# Reshaping a nanobody against a DNA repair methyltransferase

The target is methylated-DNA--[protein]-cysteine S-methyltransferase from an uncultured Helicobacter species: MVLVKCVLTPIGKLYVGAENEQIVALDMSRLEGDEASNHPLLCEAARQLEAYFSKKLRTFSLPLNPSGSAFQKAVWRELCAIPYGEVRSYQEIACAVGNAKASRAVGNANNKNPLMIIVPCHRVLSHSYHTLGFSPKALGGYAFGLETKQYLLRLEGVL

The starting binder is a 119-residue nanobody: ELQLVESGGGLVQAGGSLTVSCAASGFTFSKFLTGWSRQAPGKERELVAAINPNGRTNYADTVKGRFTISRDNAKNTLYLQMNSLKPEDTAMYYCAKLQPSGPDQTWYWGQGTQVTVSG

Backbone model:
């Protein structure tokens, strides 16, 4: 059973989901599940999100259980290794997961990330950022909208 | 070697009090999200209290006002003071520590200590 809490943030309402004492979802879209806004794990997640948006937290410490394929999880693990305030290209992530030719598959895995922000898919950009800087073209796509990606990167001091 | 050892469980009458403790080795409690979960027979495991590195606490509604989580950093020990105990508090109580492992971060549990509330 998924327990759900809505958290107001500078980018709008975020929905945090927990199951089996682990965080399984963080999304801008409403989640299926039971409202549990006083659940201690969801309250701790909300507190960490508030600290992140206030620039008082750089690394999330929450029990996580994102559902996905072995490849997707390998990508998400490499995303979590990107330090706050840094970025990587899709190609760099593909190299890190052991398949330098898998940049498009990395992009697909990035877009399937169930835990926005906590698994920092917003920190992955087009390889062209090395030459074009942080123009809209170099930022690439983002499952939660380019404006949201820009906000998160600006908050982290990238932009 | 990482270890969590719970102690202090036992039989107590309804309305009574009990403190359970958890001694840790191989890591420092104050650096991690830690807490107490319980599991009664036939029920799902329930996180009842948590304390983060900054010392902030959260409690499940079922225990709020009756239970107090605390941490002694010098002894590297986590405590749960349980007051006004009810028969429905009967459960195995587990000390928990968040393991840092990327997107697979999850709880590491001790072996548990049984708390039984009679009456």
């Amino acid at each position: 059973m998924v327990l759900v809490k809505c958290v107001l943030t500078p980018i709008g309402k975020l929905y945090v989901g927990a199951e089996n004492e682990q965080i399984v979802a963080l999304d801008m879209s409403r989640l299926e599940g039971d409202e549990a806004s006083n659940h201690p794990l969801l309250c701790e997640a909300a507190r960490q999100l508030e600290a992140y948006f206030s620039k008082k937290l750089r690394t999330f410490s929450l029990p996580l259980n994102p559902s996905g394929s072995a490849f997707q999880k390998a990508v998400w693990r490499e995303l979590c290794a990107i330090p706050y305030g840094e970025v990587r290209s899709y190609q760099e992530i593909a190299c890190a997961v052991g398949n330098a030719k898998a940049s498009r598959a990395v992009g697909n895995a990035n877009n399937k990330n169930p835990l926005m922000i906590i698994v920092p898919c917003h920190r992955v950009l087009s390889h062209s950022y090395h030459t074009l800087g942080f123009s809209p073209k170099a930022l690439g796509g983002y499952a939660f909208g380019l404006e949201t990606k820009q906000y998160l990167l600006r908050l982290e001091g990238v932009l | 070697e990482l270890q969590l050892v719970e102690s202090g469980g036992g039989l107590v009458q309804a309305g009574g009090s009990l403190t359970v403790s958890c001694a840790a080795s191989g890591f420092t409690f104050s650096k991690f999200l830690t807490g107490w979960s319980r599991q009664a027979p036939g029920k799902e495991r329930e996180l009842v209290a948590a304390i983060n590195p900054n010392g902030r606490t959260n409690y499940a509604d079922t225990v709020k006002g009756r239970f107090t989580i605390s941490r002694d950093n010098a002894k590297n020990t986590l405590y749960l003071q349980m007051n006004s105990l009810k028969p429905e508090d009967t459960a195995m109580y587990y000390c928990a520590k968040l393991q840092p492992s990327g997107p697979d971060q999850t709880w590491y549990w001790g072996q548990g200590t049984q708390v039984t509330v009679s009456g």

The site takes in the target's helical residues around Pro40, Glu44 and Arg47, another helical patch around Trp76 and Arg77, and loops carrying Glu21 and Ser61 to Leu64. Numbering is sequential along each chain and follows no antibody scheme.

All structures and outcomes here are computed, and none has been confirmed by experiment. Each design is compared with the template, the best sequence so far.

## Design 1

Q: The binder's Leu33, in CDR1, rests against target Glu44, while Tyr59, in CDR2, only grazes target Asn38 and Pro40. Quick check on Leu33→Asp with Tyr59→Asn: gain, loss, or wash?

A: A large predicted loss. The nanobody can no longer be placed reliably, so its new contacts are unknown. Aspartate may repel Glu44, but the two substitutions are not separated here.

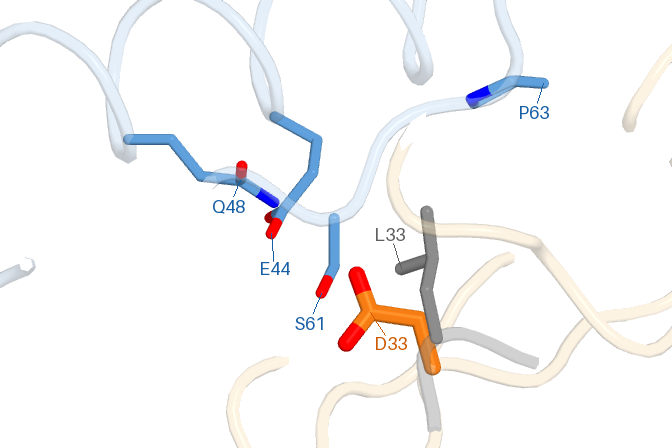
Leu33→Asp is laid onto the template's pose, with the old side chain gray, the new one orange, and target Glu44, Gln48, Ser61 and Pro63 blue. Only one of the repeated predictions is pictured each time, with dashes for its possible hydrogen bonds; the discussion ignores those that don't recur across predictions.

## Design 2

Q: Leu33→Thr alone puts a smaller, polar residue where leucine meets target Glu44. Is that positive, negative, or null for affinity?

A: Strongly negative, by prediction. No dependable binding geometry emerges. Since threonine is uncharged, the result suggests that leucine's reach and nonpolar bulk matter in themselves.

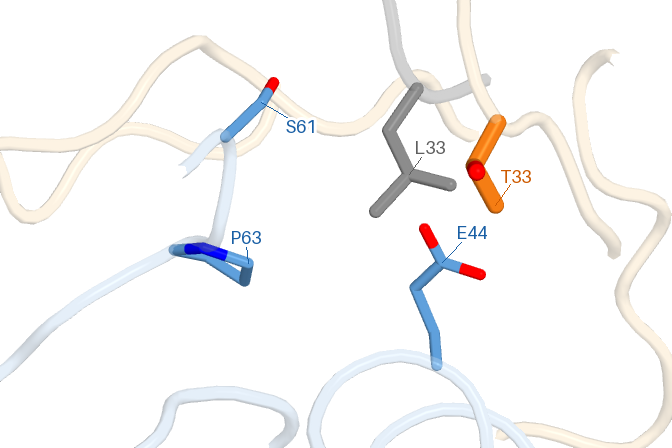
Leu33→Thr is shown with target Glu44, Ser61 and Pro63.

## Design 3

Q: Asn58, in CDR2, touches target Pro40 and hydrogen-bonds to target Arg47. Is binding better after Asn58→Leu, or not?

A: Not; it is predicted to be far worse. The complex becomes uncertain. Leucine's side chain cannot form hydrogen bonds, which may suit it poorly to this partly charged helix.

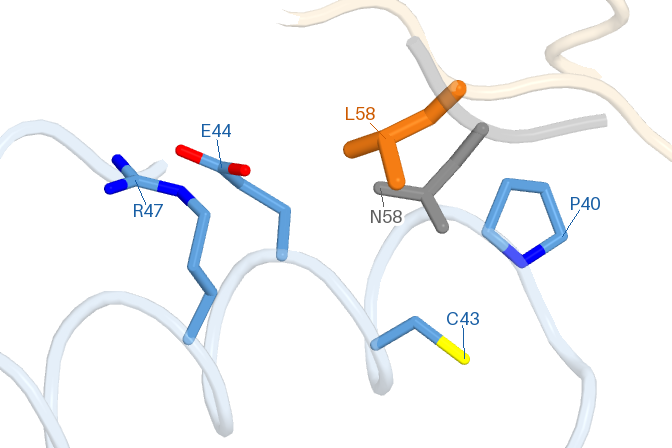
Asn58→Leu is shown with target Pro40, Cys43, Glu44 and Arg47.

## Design 4

Q: Pro103, in CDR3, nestles against target Trp76, Arg77 and Cys80. Is this binder improved by Pro103→Glu?

A: It appears not; modelled binding worsens sharply. There is no trustworthy pose to inspect. Glutamate could in principle pair with Arg77, but proline's compact ring and its restraint on the loop probably count for more.

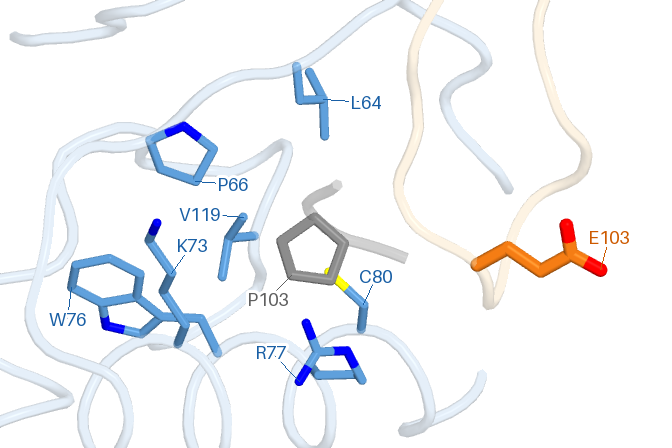
Pro103→Glu is laid onto the template's pose near target Trp76, Arg77 and Cys80.

## Design 5

Q: The binder's Asn58 contacts target Pro40 and Arg47, and Gln105, in CDR3, shares a backbone-to-backbone hydrogen bond with target Leu64. What do Asn58→Glu and Gln105→Leu do to affinity?

A: They lower it greatly in the prediction, leaving the binder's placement unresolved. A negative charge near target Glu44 is a plausible cause, though neither substitution can be blamed alone.

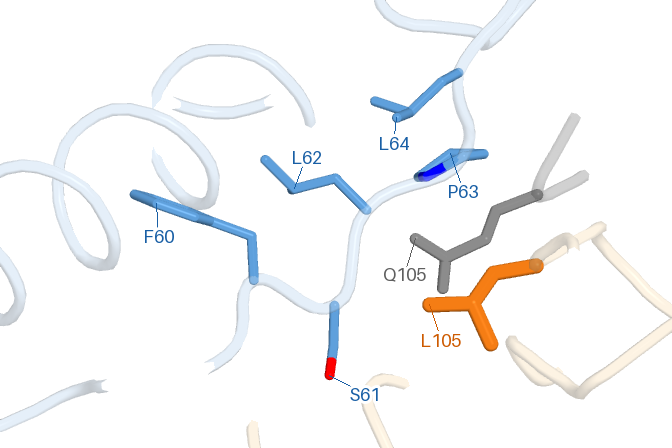
Gln105→Leu is shown with the target stretch from Phe60 to Leu64.

## Design 6

Q: Asn52, in CDR2, lies against target Glu44 and hydrogen-bonds to it. Is Asn52→Arg a gain, a loss, or a wash?

A: A heavy computed loss, with no convincing arrangement of the two proteins. Arginine complements glutamate in charge, but it may be too long for a spot that asparagine already spans.

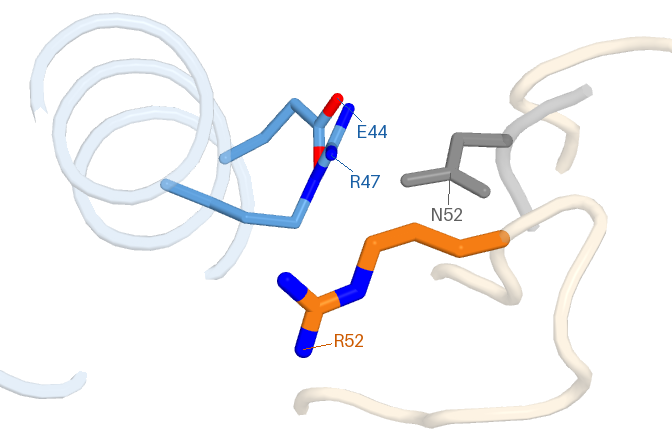
Asn52→Arg is shown with target Glu44 and Arg47.

## Design 7

Q: Trp107, in CDR3, covers target Glu21 and Pro63 and hydrogen-bonds to the Glu21 backbone; the binder's Asn58 meets target Pro40 and Arg47. Does Asn58→Leu with Trp107→Pro rate as positive, negative, or null?

A: Very negative for expected affinity. The pose is again in doubt. Asn58→Leu is already damaging alone, so the cost of trading the aromatic ring for proline cannot be read from this pair.

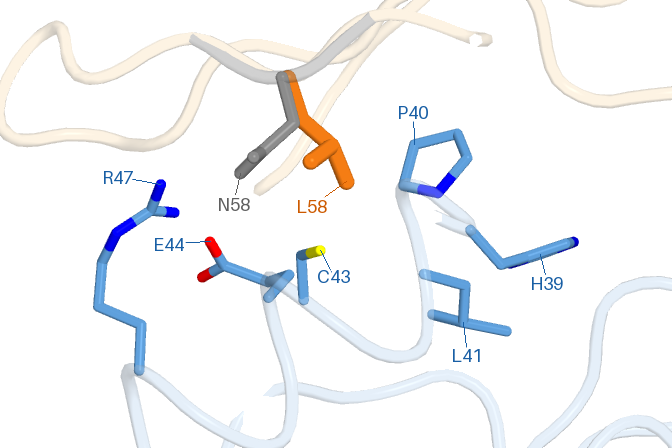
Asn58→Leu is laid onto the template's pose near target Pro40, Cys43, Glu44 and Arg47.

## Design 8

Q: Asp104, in CDR3, forms a salt bridge with target Arg77. Is binding better after the charge reversal Asp104→Lys, or not?

A: Not better; predicted binding is about unchanged, and the template stays. Lysine makes no lasting contact with the target. The salt bridge apparently contributes little, as is common for ion pairs exposed to water.

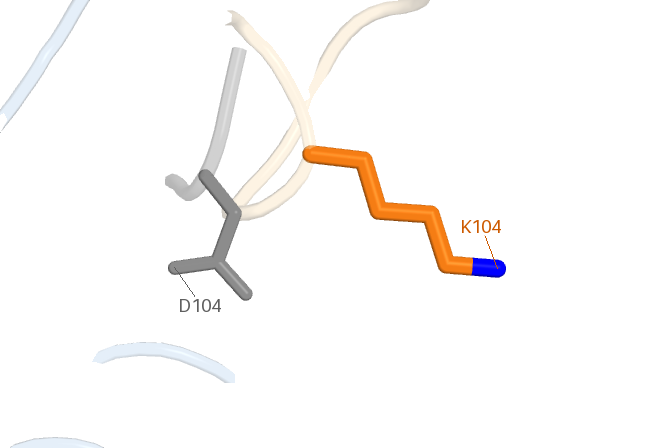
Asp104→Lys is shown with the template laid onto the new pose and no target residue near enough to draw.

## Design 9

Q: In CDR3, Leu98 sits on target Ser61, Leu62 and Pro63, and Trp107 on target Glu21 and Pro63. Is the binder improved by Leu98→His with Trp107→Tyr?

A: It appears not; computed binding falls steeply. No reliable complex results. Both substitutions could erode the nonpolar cover around Pro63, but their shares are unknown.

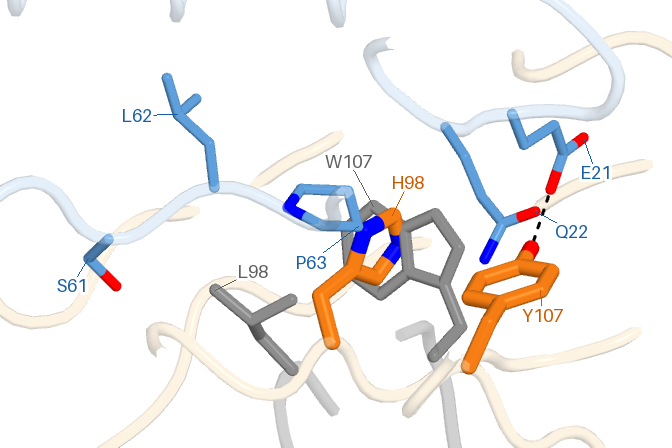
Leu98→His and Trp107→Tyr are shown with target Glu21, Gln22, Ser61, Leu62 and Pro63.

## Design 10

Q: Asn58→Tyr puts an aromatic ring where the binder's asparagine touches target Pro40 and bonds to target Arg47. What does it do to affinity?

A: It raises predicted affinity, and Tyr58 joins the template. Tyrosine lies across target Pro40, Cys43 and Glu44 and hydrogen-bonds to Glu44. The Arg47 bond is thus replaceable. Broad packing combined with a polar tip probably explains the contrast with leucine.

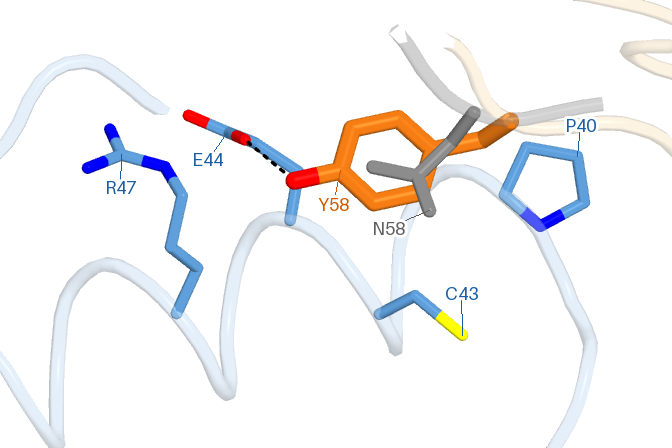
Asn58→Tyr is shown with target Pro40, Cys43, Glu44 and Arg47.

## Design 11

Q: The template's Tyr58 spans target Pro40, Cys43 and Glu44. Quick check on Tyr58→Arg: gain, loss, or wash?

A: A large modelled loss. The nanobody finds no settled position. A positive charge near Glu44 seems a poor substitute for the ring's fit against the helix.

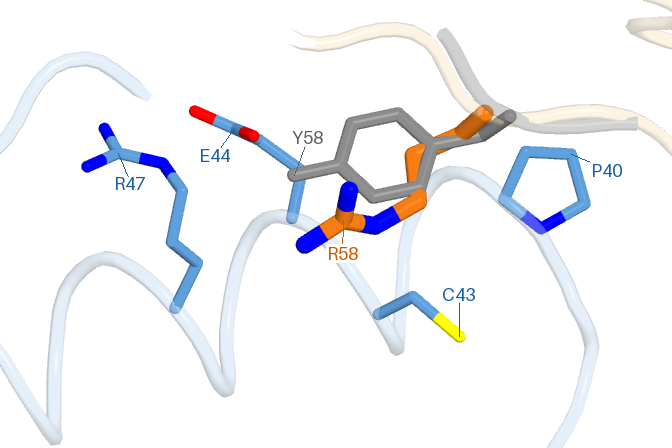
Tyr58→Arg is shown with target Pro40, Cys43, Glu44 and Arg47.

## Design 12

Q: Asp104→Phe replaces the binder's salt bridge partner for target Arg77 with a nonpolar ring. Is that positive, negative, or null for affinity?

A: Strongly positive, by prediction, and Phe104 is carried forward. The ring presses against target Pro66, Trp76 and Arg77. It likely buries nonpolar surface that neither aspartate nor lysine makes use of.

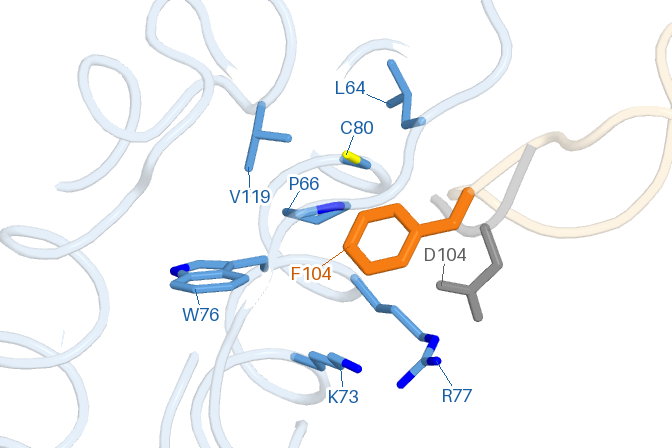
Asp104→Phe is shown with target Leu64, Pro66, Trp76 and Arg77.

## Design 13

Q: Phe32, in CDR1, has no consistent contact with the target. Is binding better after Phe32→Tyr, or not?

A: Not better; it is computed to be much the same, so the template keeps Phe32. Tyrosine also stays clear of the target, and its hydroxyl presumably finds no partner there.

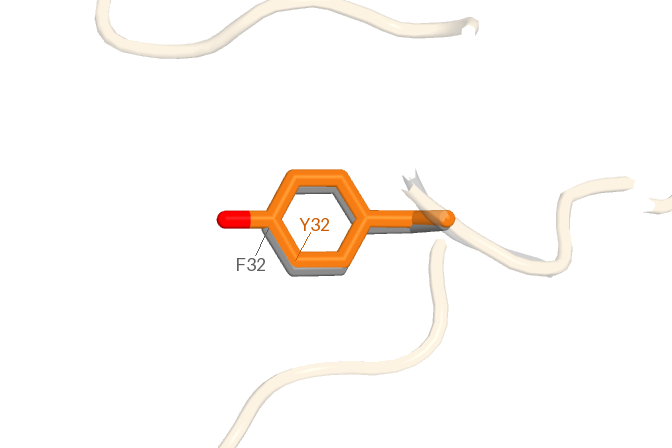
Phe32→Tyr is shown with no target residue close enough to draw.

## Design 14

Q: The binder's Leu98 touches target Ser61, Leu62 and Pro63, and its Phe104 touches target Pro66, Trp76 and Arg77. Is it improved by Leu98→Tyr with Phe104→Leu?

A: It appears not; predicted binding is far worse. Tyr98 keeps the same neighbours, while Leu104 reaches only Pro66. Lost packing against Trp76 and Arg77 is a likely cause, although a poorer fit of Tyr98 cannot be excluded.

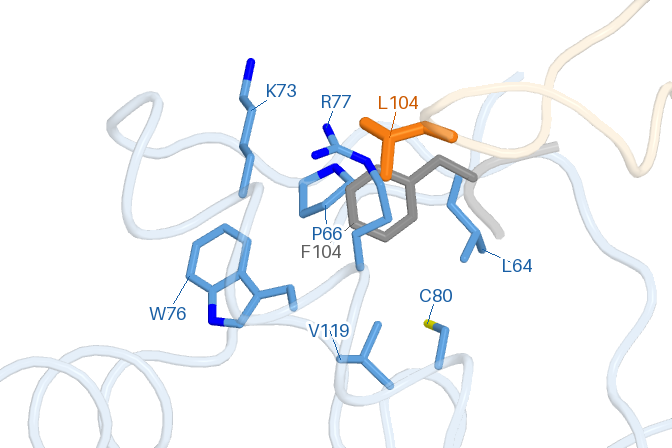
Phe104→Leu is shown with target Leu64, Pro66, Trp76 and Arg77.

## Design 15

Q: In CDR3, Gln105 bonds through its backbone to target Leu64, and Thr106 hydrogen-bonds to target Gln22. What do Gln105→His and Thr106→Glu do to affinity?

A: They raise it in the prediction, and both enter the template. His105 leans on target Ser61, Glu106 has no stable target partner, and both earlier hydrogen bonds disappear. These contacts do not explain the gain, and neither substitution can take sole credit.

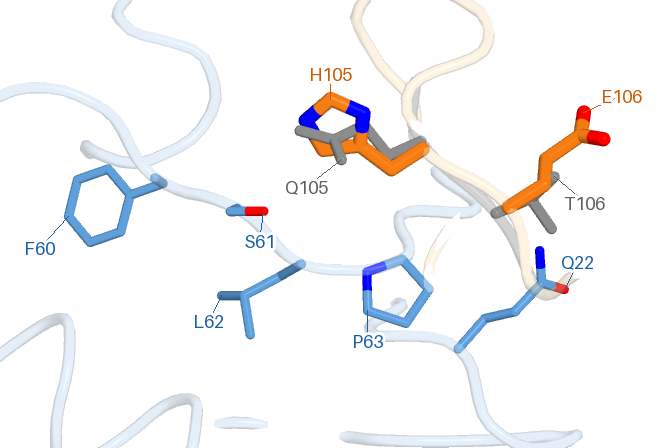
Gln105→His and Thr106→Glu are shown with target Gln22 and Phe60 to Pro63.

## What the target wants from a binder

The best design overall is Design 15, which carries Asn58→Tyr, Asp104→Phe, Gln105→His and Thr106→Glu: ELQLVESGGGLVQAGGSLTVSCAASGFTFSKFLTGWSRQAPGKERELVAAINPNGRTYYADTVKGRFTISRDNAKNTLYLQMNSLKPEDTAMYYCAKLQPSGPFHEWYWGQGTQVTVSG

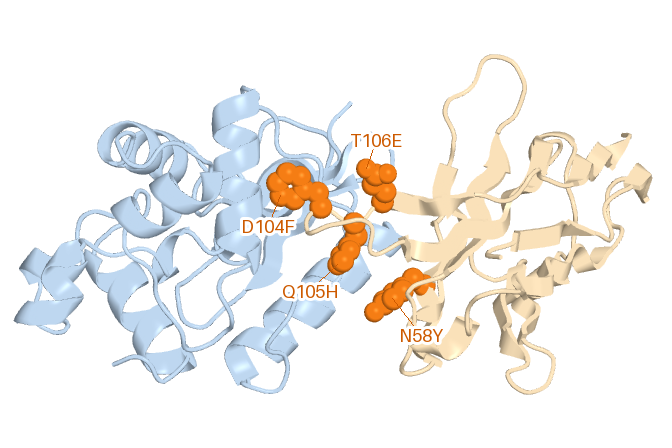
The whole final complex has the target in pale blue, the binder in pale orange, and the side chains that differ from the start as orange spheres.

This design has a confidently modelled interface and is predicted to bind far better than the start.

The predictions favor aromatic rings at two binder positions: tyrosine at 58, against target Pro40, Cys43 and Glu44, and phenylalanine at 104, against target Leu64, Pro66, Trp76 and Arg77. They also favor keeping the binder's nonpolar Leu33 and short, polar Asn52 beside target Glu44, and its rigid Pro103 beside target Arg77 and Cys80.

The binder's Leu98 and Trp107 around target Pro63 look worth keeping, though they are changed only alongside other positions, and His105 and Glu106 are supported only as a pair. Framework contacts with target Glu21 persist but are untested.

The predictions disfavor arginine at binder positions 52 and 58, leucine at 58, small polar residues at 33 and glutamate at 103. Although this site carries several charges, the modelled target rewards close packing more than simply pairing each charge with its opposite.